The binder covers a largely helical surface of the microsporidian protein ECU09_1695, where aromatic and aliphatic side chains lie beside a polar loop bearing aspartate and serines. The binder is a nanobody (VHH) of 123 residues. All structures and binding outcomes here are computed predictions, and none is measured in an experiment.

Target sequence: MLPESVSNLYKDLRSVACRFKSPAFGSYFLGKVEDDFKDIKLKSCDGKDERAIERYLEEQGKLLDVLKRQTDIYNMFYDDSSWI

Starting nanobody: EVQLVESGGGLVQPGGSLRLSCAASGFTISSYYMSWVRQAPGKGLEWIGRIDPKGTPNYNPSLKSLVTISRDNSKNTLYLQMNSLRAEDTATYYCARLLIVRELGLPLLEVYWGQGTTVTVSS

In silico complex, binder last:
């Protein structure tokens, strides 16, 4: 079973990814969050590979910080018309 | 060095008009998406509009009838024309340069901000 720390970080990442007002960017980042979570289930052999878990927590923790700032920036400039 | 310098702010009476300028240096404004944003005292940032590299503007629908964004590529300067100003238009107005950059495979929005110019609408 995956550690509770992994599950809690995953839930935080999903929450931030869902905050994007832009459907395109929201879908992109949510997809990345889901893919990375599926990947750690496989690479950690269901939570047994401690090194894989540690790398996931470090990398995804940094991603969470980036996404928190990026949602604020993206949402500031979002409208329904075309975007970069 | 990249710089954005806003000017043209000041005190204006309700119903009046004002044109703000944003002089850019260190890059060519027609190569980027450029935006205007404002922040009223004690409030969050509000997007006003943008102009794309082709010169096509897009506006916040709530402000569309009151504002016009243009640029003069020969002066490397972005403009915001505001008409029929009201007290709620009192704010600091910023221009911004927008770019999507790729860092480690992620599409991140990079924003370069000007220093802002203050508009006060008061009778």
């Amino acid at each position: 079973m995956l550690p509770e720390s992994v599950s809690n970080l995953y839930k935080d990442l999903r929450s931030v990814a869902c905050r994007f007002k832009s459907p395109a960017f929201g879908s992109y980042f949510l997809g990345k969050v889901e893919d990375d979570f599926k990947d750690i289930k496989l690479k950690s052999c269901d939570g047994k590979d401690e090194r894989a878990i540690e790398r996931y927590l470090e990398e995804q923790g940094k991603l969470l910080d980036v996404l928190k700032r990026q949602t604020d920036i993206y949402n500031m400039f979002y409208d329904d018309s075309s975007w970069i | 060095e990249v710089q954005l310098v806003e000017s043209g702010g000041g005190l204006v009476q309700p119903g009046g008009s004002l044109r703000l300028s944003c002089a850019a240096s260190g890059f060519t404004i027609s190569s980027y998406y450029m935006s205007w944003v404002r922040q009223a005292p004690g409030k969050g940032l509000e997007w006003i509009g943008r102009i794309d590299p082709k010169g096509t503007p897009n506006y916040n629908p709530s402000l569309k009838s009151l504002v016009t964004i243009s640029r003069d590529n020969s002066k490397n300067t972005l403009y915001l024309q505001m008409n029929s100003l009201r007290a709620e238009d009192t704010a600091t107005y910023y221009c911004a340069r927008l770019l999507i950059v790729r860092e480690l495979g992620l599409p991140l929005l990079e924003v370069y901000w000007g220093q802002g110019t203050t508009v006060t609408v008061s009778s």

Numbering runs sequentially along each chain, not by an antibody scheme. Target residues are marked as such, and all others belong to the nanobody's framework or its three binding loops, CDR1 to CDR3. Each mutant is compared with the parent sequence, the best design so far.

Does Leu109→Phe improve complementarity with the target? In CDR3, Leu109 rests against target Ile73 and Tyr74, and its backbone hydrogen-bonds to target Gln70.

Prediction: No, binding worsens greatly. The mutant has no reliable pose, so its contacts are unknown. The larger, rigid ring may fit poorly in these surroundings.

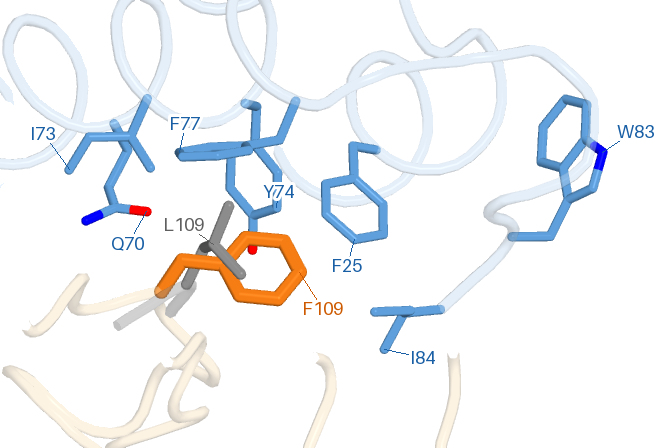
Leu109→Phe near target Gln70, Ile73, Tyr74 and Phe77, with the old side chain gray, the new one orange and target residues blue. The close-ups each come from a single predicted structure, whose polar contacts are dashed; a bond that most other predictions lack is treated as absent in the text.

Can you determine whether binding rises after Pro107→Val? This CDR3 proline lies against target Tyr28 and Phe29, with a backbone hydrogen bond to target Tyr74.

Prediction: No, it falls, and the nanobody cannot be placed with confidence. Valine is also nonpolar, but it branches close to the backbone and may favor a different loop shape.

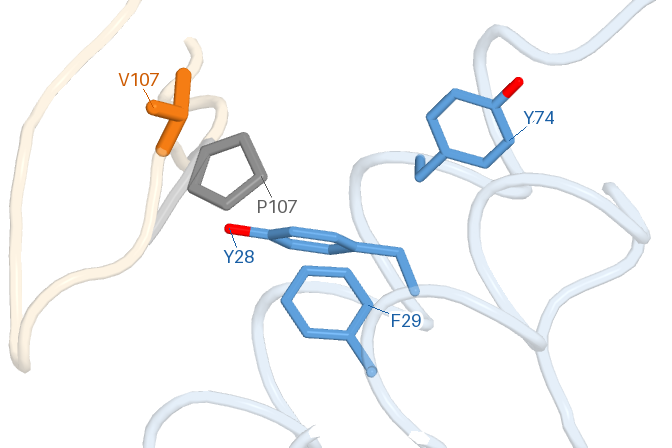
Pro107→Val beside target Tyr28, Phe29 and Tyr74.

How is binding affected by Leu98→Gln? Leu98, early in CDR3, makes nonpolar contact with target Phe77 and Ile84.

Prediction: Negatively. No dependable pose emerges. A polar amide plausibly gives up hydrophobic contact, with nothing in this sequence to compensate.

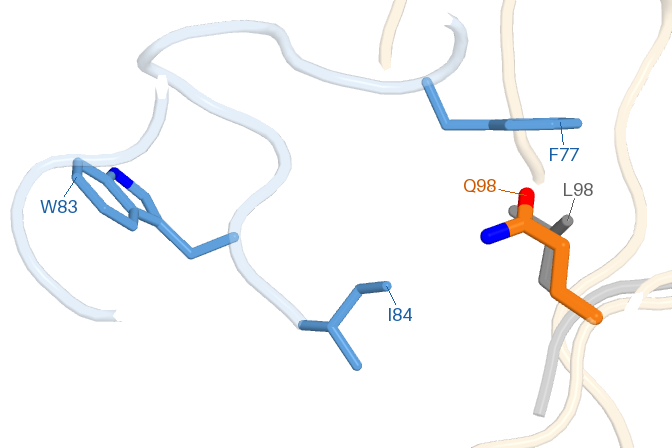
Leu98→Gln with target Phe77, Trp83 and Ile84.

What is the verdict on Asn58→His, Pro107→Val and Leu109→Phe together? Asn58 in CDR2 grazes target Asp79 and Ser81. Pro107 meets target Tyr28, Phe29 and Tyr74, and Leu109 meets target Gln70, Ile73 and Tyr74.

Prediction: Strongly detrimental, with no trustworthy pose. Both CDR3 mutations are unfavorable singly, and adding the histidine does not rescue the pair.

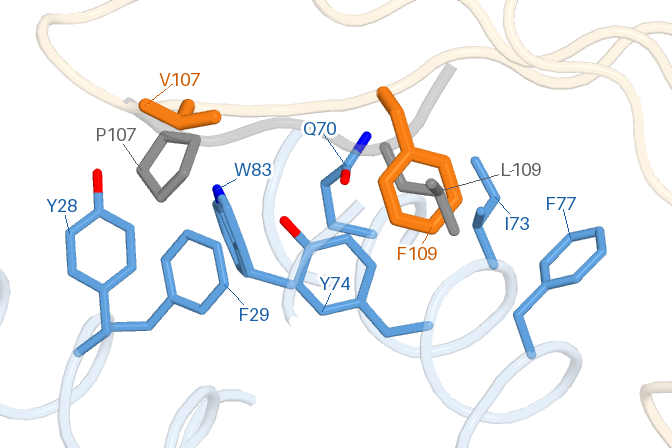
Leu109→Phe and Pro107→Val among target Tyr28, Phe29, Ile73 and Tyr74.

Do Asn58→His, Leu98→Gln and Leu109→Phe improve the fit at the interface? Asn58 skims target Asp79 and Ser81, Leu98 touches target Phe77 and Ile84, and Leu109 contacts target Gln70, Ile73 and Tyr74.

Prediction: Yes, binding improves, and this mutant becomes the parent sequence. Phe109 keeps the leucine's contacts and adds target Phe77, His58 meets target Ser82, and Gln98 only brushes its former partners. Val111 gains target Ile73, and Ile100 moves from target Tyr74 to target Phe25. Arg50 loses its salt bridge to target Asp79, and Pro107 its hydrogen bond to target Tyr74.

Two mutations that hurt singly thus belong to a favorable trio. Perhaps Gln98 leaves room around target Phe77 for the new ring, though no one mutation can take the credit.

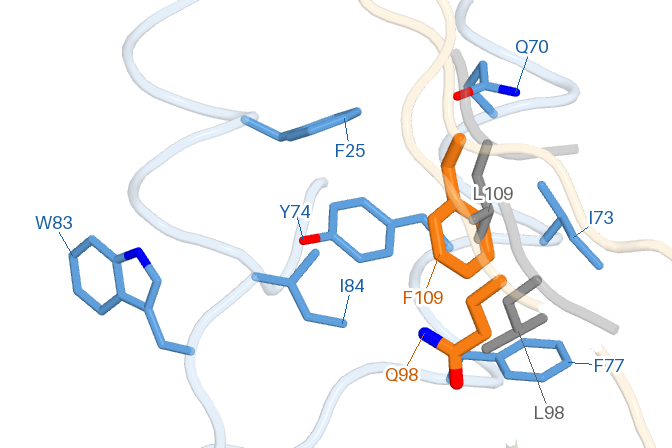
Leu109→Phe and Leu98→Gln near target Ile73, Tyr74, Phe77 and Ile84.

Does binding rise after Ile100→Arg and Leu108→Asp? Both sit in CDR3, Ile100 against target Phe25 and Leu108 against target Val66 and Gln70.

Prediction: No, it falls steeply, leaving the pose uncertain. Burying charges where nonpolar side chains sat is probably costly, but either mutation could be responsible.

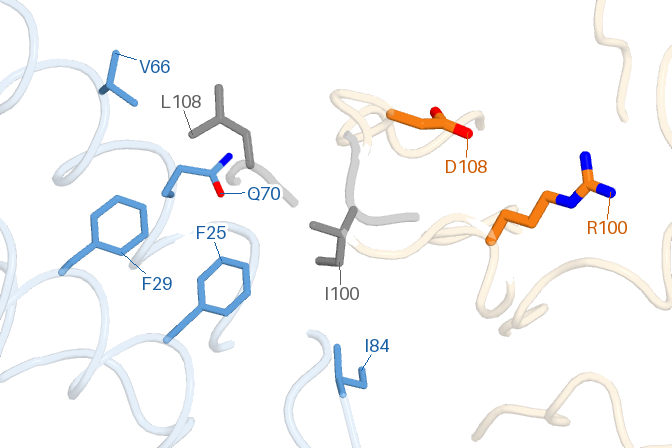
Leu108→Asp and Ile100→Arg, overlaid on the parent's pose, with target Phe25, Val66 and Gln70.

How is binding affected by Glu103→Tyr and Pro107→Val? Glu103 in CDR3 has no lasting target contact, while Pro107 rests on target Tyr28 and Phe29.

Prediction: Very negatively, and no convincing pose is found. Valine is the likelier cause, given its earlier effect alone, although this pair does not separate the two.

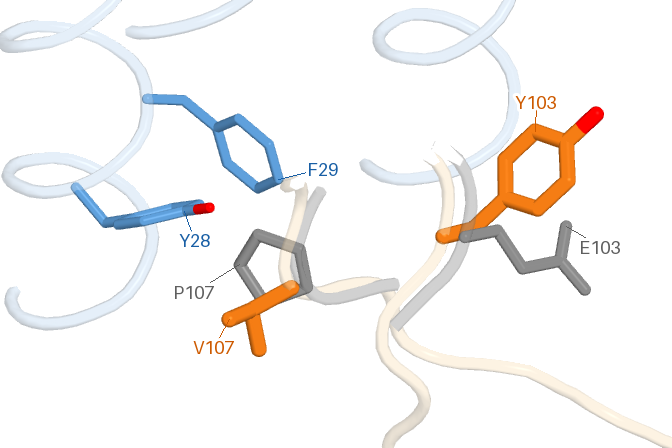
Pro107→Val and Glu103→Tyr, shown with target Tyr28 and Phe29.

What is the verdict on Leu108→Ser and Phe109→Ala? Leu108 contacts target Val66 and Gln70. Phe109 covers target Ile73, Tyr74 and Phe77, and its backbone bonds to target Gln70.

Prediction: Highly detrimental. The nanobody has no clear placement. Shrinking both side chains probably strips away much of the nonpolar surface that CDR3 presents to this helix.

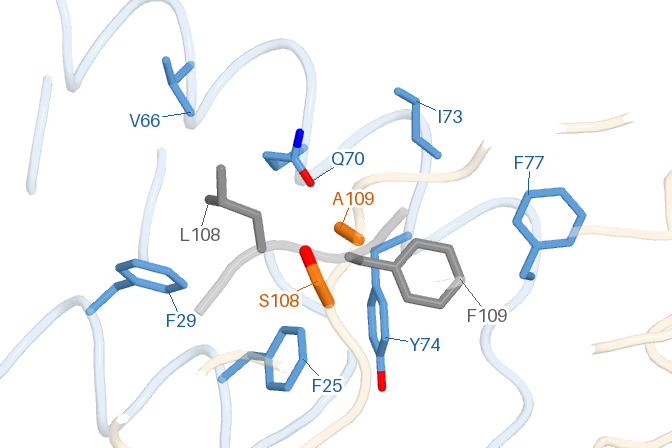
Phe109→Ala and Leu108→Ser facing target Val66, Gln70, Ile73, Tyr74 and Phe77.

Do Tyr33→Asp and Glu103→Tyr improve complementarity with the target? In the parent sequence, neither Tyr33 in CDR1 nor Glu103 touches it consistently.

Prediction: Yes, binding improves greatly, and both mutations are carried forward. Neither new residue makes a steady contact. However, Arg50 regains its salt bridge to target Asp79 and hydrogen-bonds to target Ser81, while His58 shifts from target Ser82 to target Ser81. The benefit seems indirect, perhaps through charge distribution or loop shape, and cannot be assigned to either mutation.

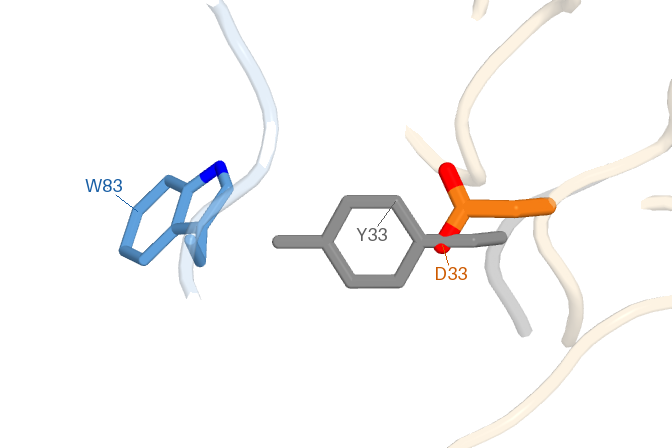
Tyr33→Asp with target Trp83.

Can you determine whether binding rises after His58→Ser? His58 lies against target Ser81 and hydrogen-bonds to it.

Prediction: No, it falls sharply. Ser58 scarcely reaches target Ser81, and Arg50 loses its hydrogen bond to that residue. Ile100 trades target Tyr74 for target Ile84, and Pro107 loses target Phe25. Serine is probably too short to support the polar network as histidine does.

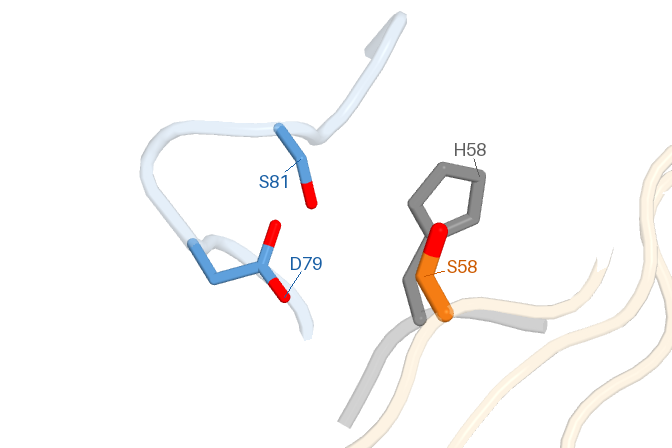
His58→Ser beside target Asp79 and Ser81.

How is binding affected by Arg50→Asn, Ala96→Tyr and Pro107→Val? Arg50 in CDR2 pairs with target Asp79 and hydrogen-bonds to target Ser81. Ala96 in CDR3 touches target Phe77, and Pro107 meets target Phe25, Tyr28 and Phe29.

Prediction: Very negatively, with no reliable pose. Removing the positive charge, crowding target Phe77 and reshaping CDR3 could each contribute.

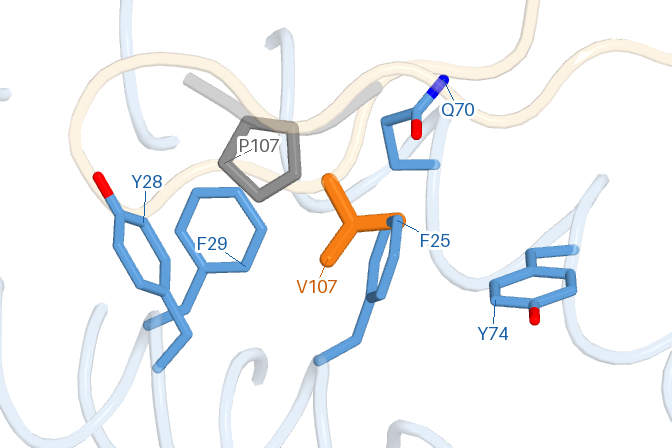
Pro107→Val, superimposed on the parent's pose, near target Phe25, Tyr28 and Phe29.

What is the verdict on Pro57→Leu, Ile100→Pro and Phe109→Ile? Pro57 in CDR2 has no regular target partner, Ile100 touches target Phe25 and Tyr74, and Phe109 engages target Gln70, Ile73, Tyr74 and Phe77.

Prediction: Severely detrimental, and the pose is unresolved. Proline may distort the CDR3 backbone and isoleucine lacks the ring's reach, but the three effects cannot be separated.

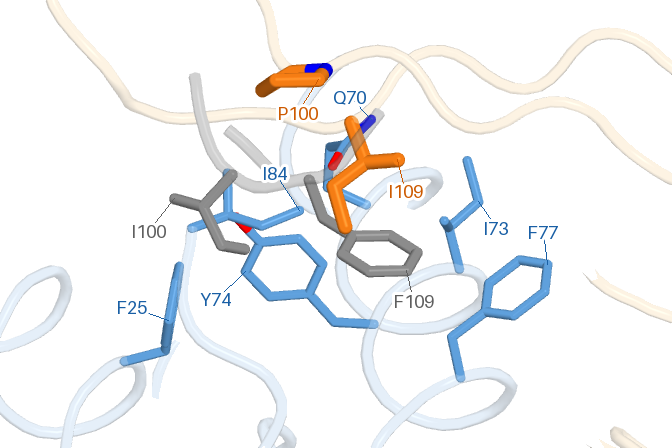
Phe109→Ile and Ile100→Pro among target Phe25, Ile73, Tyr74 and Phe77.

Does Ser35→Trp improve complementarity at the interface? This small CDR1 residue sits against target Phe77.

Prediction: No, binding worsens greatly, and no credible pose remains. The bulky indole probably takes up space that target Phe77 needs.

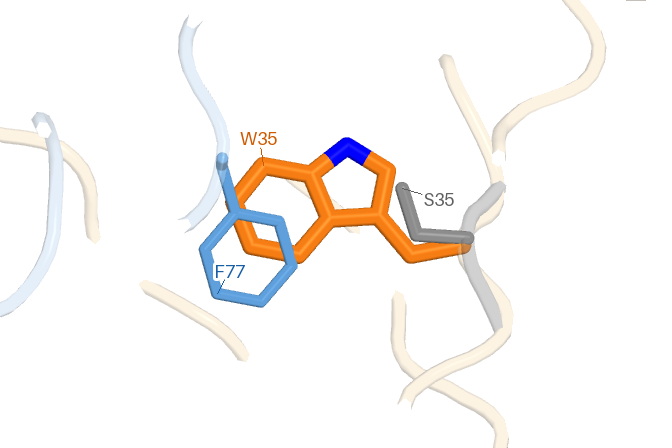
Ser35→Trp, laid over the parent's pose, beside target Phe77.

Does binding rise after Leu99→Arg? Leu99 lies in CDR3 without any persistent target contact.

Prediction: Yes, it rises, and Arg99 joins the parent sequence. The arginine has no steady target partner either, and Ile100 loses its contact with target Tyr74. The contacts do not explain this gain.

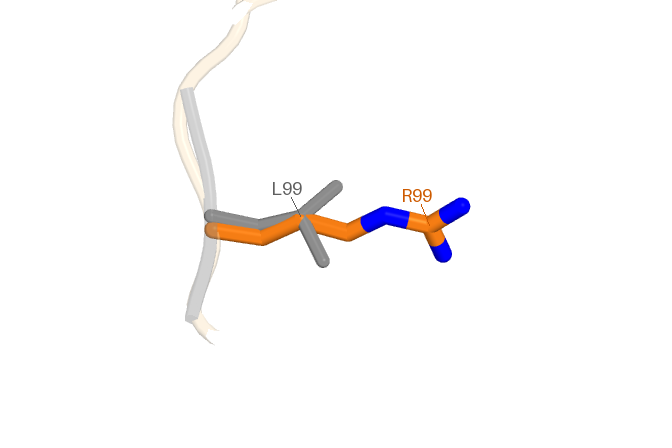
Leu99→Arg, with no target residue close enough to be drawn.

How is binding affected by His58→Asn, Gln98→Leu and Phe109→Leu, which restore the starting residues? His58 hydrogen-bonds to target Ser81, Gln98 grazes target Phe77, and Phe109 contacts target Gln70, Ile73, Tyr74 and Phe77.

Prediction: Very negatively. Leu98 settles against target Phe77, Leu108 gains target Val66, and Trp113 gains target Met76. But Leu109 and Ala96 lack contact with target Phe77, Val111 loses target Ile73, and neither Asn58 nor Arg50 hydrogen-bonds to target Ser81. The replaced trio appears to support both the nonpolar and polar parts of the interface.

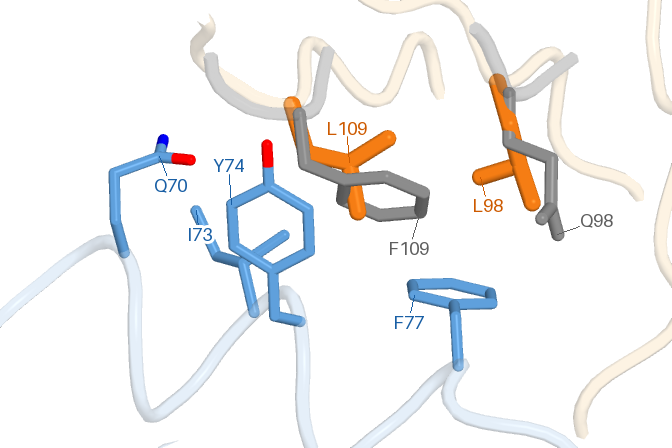
Phe109→Leu and Gln98→Leu with target Gln70, Ile73, Tyr74 and Phe77.

What is the verdict on Ser35→Val and Pro107→Phe? Ser35 adjoins target Phe77, and Pro107 lies on target Phe25, Tyr28 and Phe29.

Prediction: Strongly detrimental. The pose shifts, Val35 has no stable contact, and Phe107 only brushes target Phe25 and Phe29. Phe109 gains target Phe25, but Ala96 loses target Phe77 and Arg50 loses a hydrogen bond to target Ser82. Added bulk at either site might displace the nanobody.

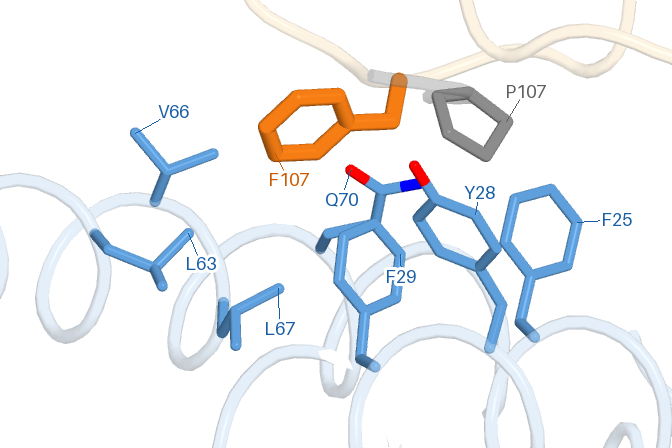
Pro107→Phe near target Phe25, Tyr28, Phe29 and Val66.

Does Pro107→Phe alone improve complementarity? The proline again starts against target Phe25, Tyr28 and Phe29.

Prediction: No, binding is about unchanged, and the parent sequence stays. Phe107 lies against target Tyr28 and makes a backbone hydrogen bond to it, while Phe109 picks up target Phe25. These gains may offset the proline's lost contacts. The comparison implicates Ser35→Val in the previous mutant's decline, at least alongside Phe107.

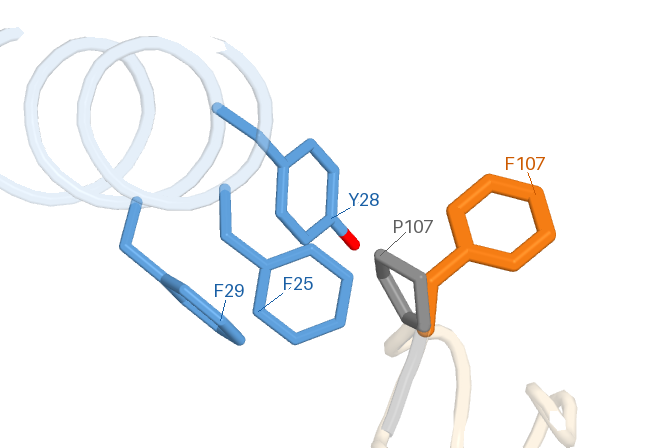
Pro107→Phe with target Phe25, Tyr28 and Phe29.

Can you determine whether binding rises after Gly105→Val, Pro107→Val and Leu108→Phe? In CDR3, Gly105 skims target Tyr28, Pro107 meets target Phe25, Tyr28 and Phe29, and Leu108 touches target Gln70.

Prediction: No, it falls a long way, with no dependable pose. Val107 is already suspect, and losing a flexible glycine or enlarging residue 108 may add strain.

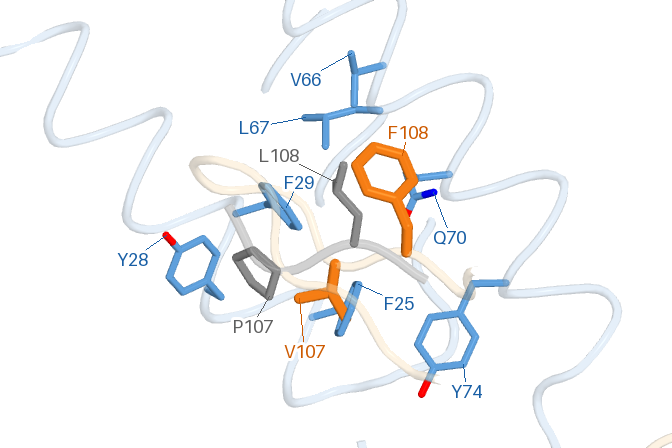
Leu108→Phe and Pro107→Val, overlaid on the parent's pose, among target Tyr28, Phe29, Val66 and Gln70.

How is binding affected by Ala96→Trp? At the base of CDR3, Ala96 sits against target Phe77.

Prediction: Very negatively. The nanobody cannot be positioned reliably, probably because a space suited to a methyl group cannot hold an indole.

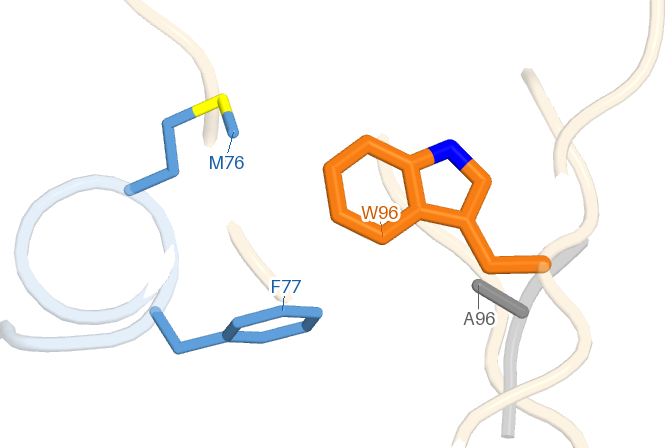
Ala96→Trp beside target Met76 and Phe77.

The best design is the parent sequence established by Leu99→Arg, which also carries Tyr33→Asp, Asn58→His, Leu98→Gln, Glu103→Tyr and Leu109→Phe. It is predicted to bind far better than the starting nanobody, and its interface is modelled with confidence.

Final nanobody: EVQLVESGGGLVQPGGSLRLSCAASGFTISSYDMSWVRQAPGKGLEWIGRIDPKGTPHYNPSLKSLVTISRDNSKNTLYLQMNSLRAEDTATYYCARQRIVRYLGLPLFEVYWGQGTTVTVSS

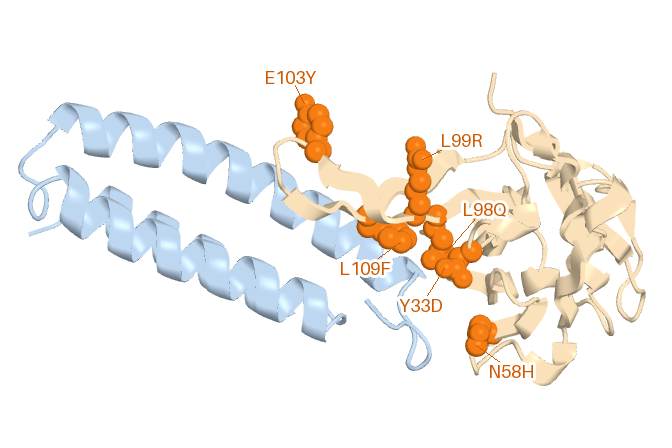
The final complex, with the target pale blue, the nanobody pale orange and side chains that differ from the start as orange spheres.

The predictions favor a binder that surrounds target Phe77 without crowding it. Small Ser35 and Ala96 sit against it, with hydrophobic Val37, Trp47, Phe109, Val111 and Trp113 completing the enclosure and Leu45 covering target Met76 nearby. Phe109 also reaches target Ile73 and Tyr74 and holds target Gln70 through its backbone. It is favored in combination with His58 and Gln98, though not alone.

Along the target's helices, the favored CDR3 contacts are nonpolar: Ile100 on target Phe25, Leu106 on target Lys32, Leu108 on target Gln70, and Pro107 on target Phe25, Tyr28 and Phe29. Phenylalanine does about as well at position 107. At the target's loop, the predictions favor polar side chains with reach, with Arg50 engaging target Asp79, Ser81 and Ser82, and His58 bonding to target Ser81. Arg99 and the pairing of Asp33 with Tyr103 are favored without steady contacts of their own.

The predictions argue against tryptophan at nanobody positions 35 and 96, serine at 58 and valine at 107. Less certainly, because the evidence comes from combined mutations, they also disfavor valine at 35 and making the nonpolar CDR3 contacts at 100, 108 and 109 charged or smaller.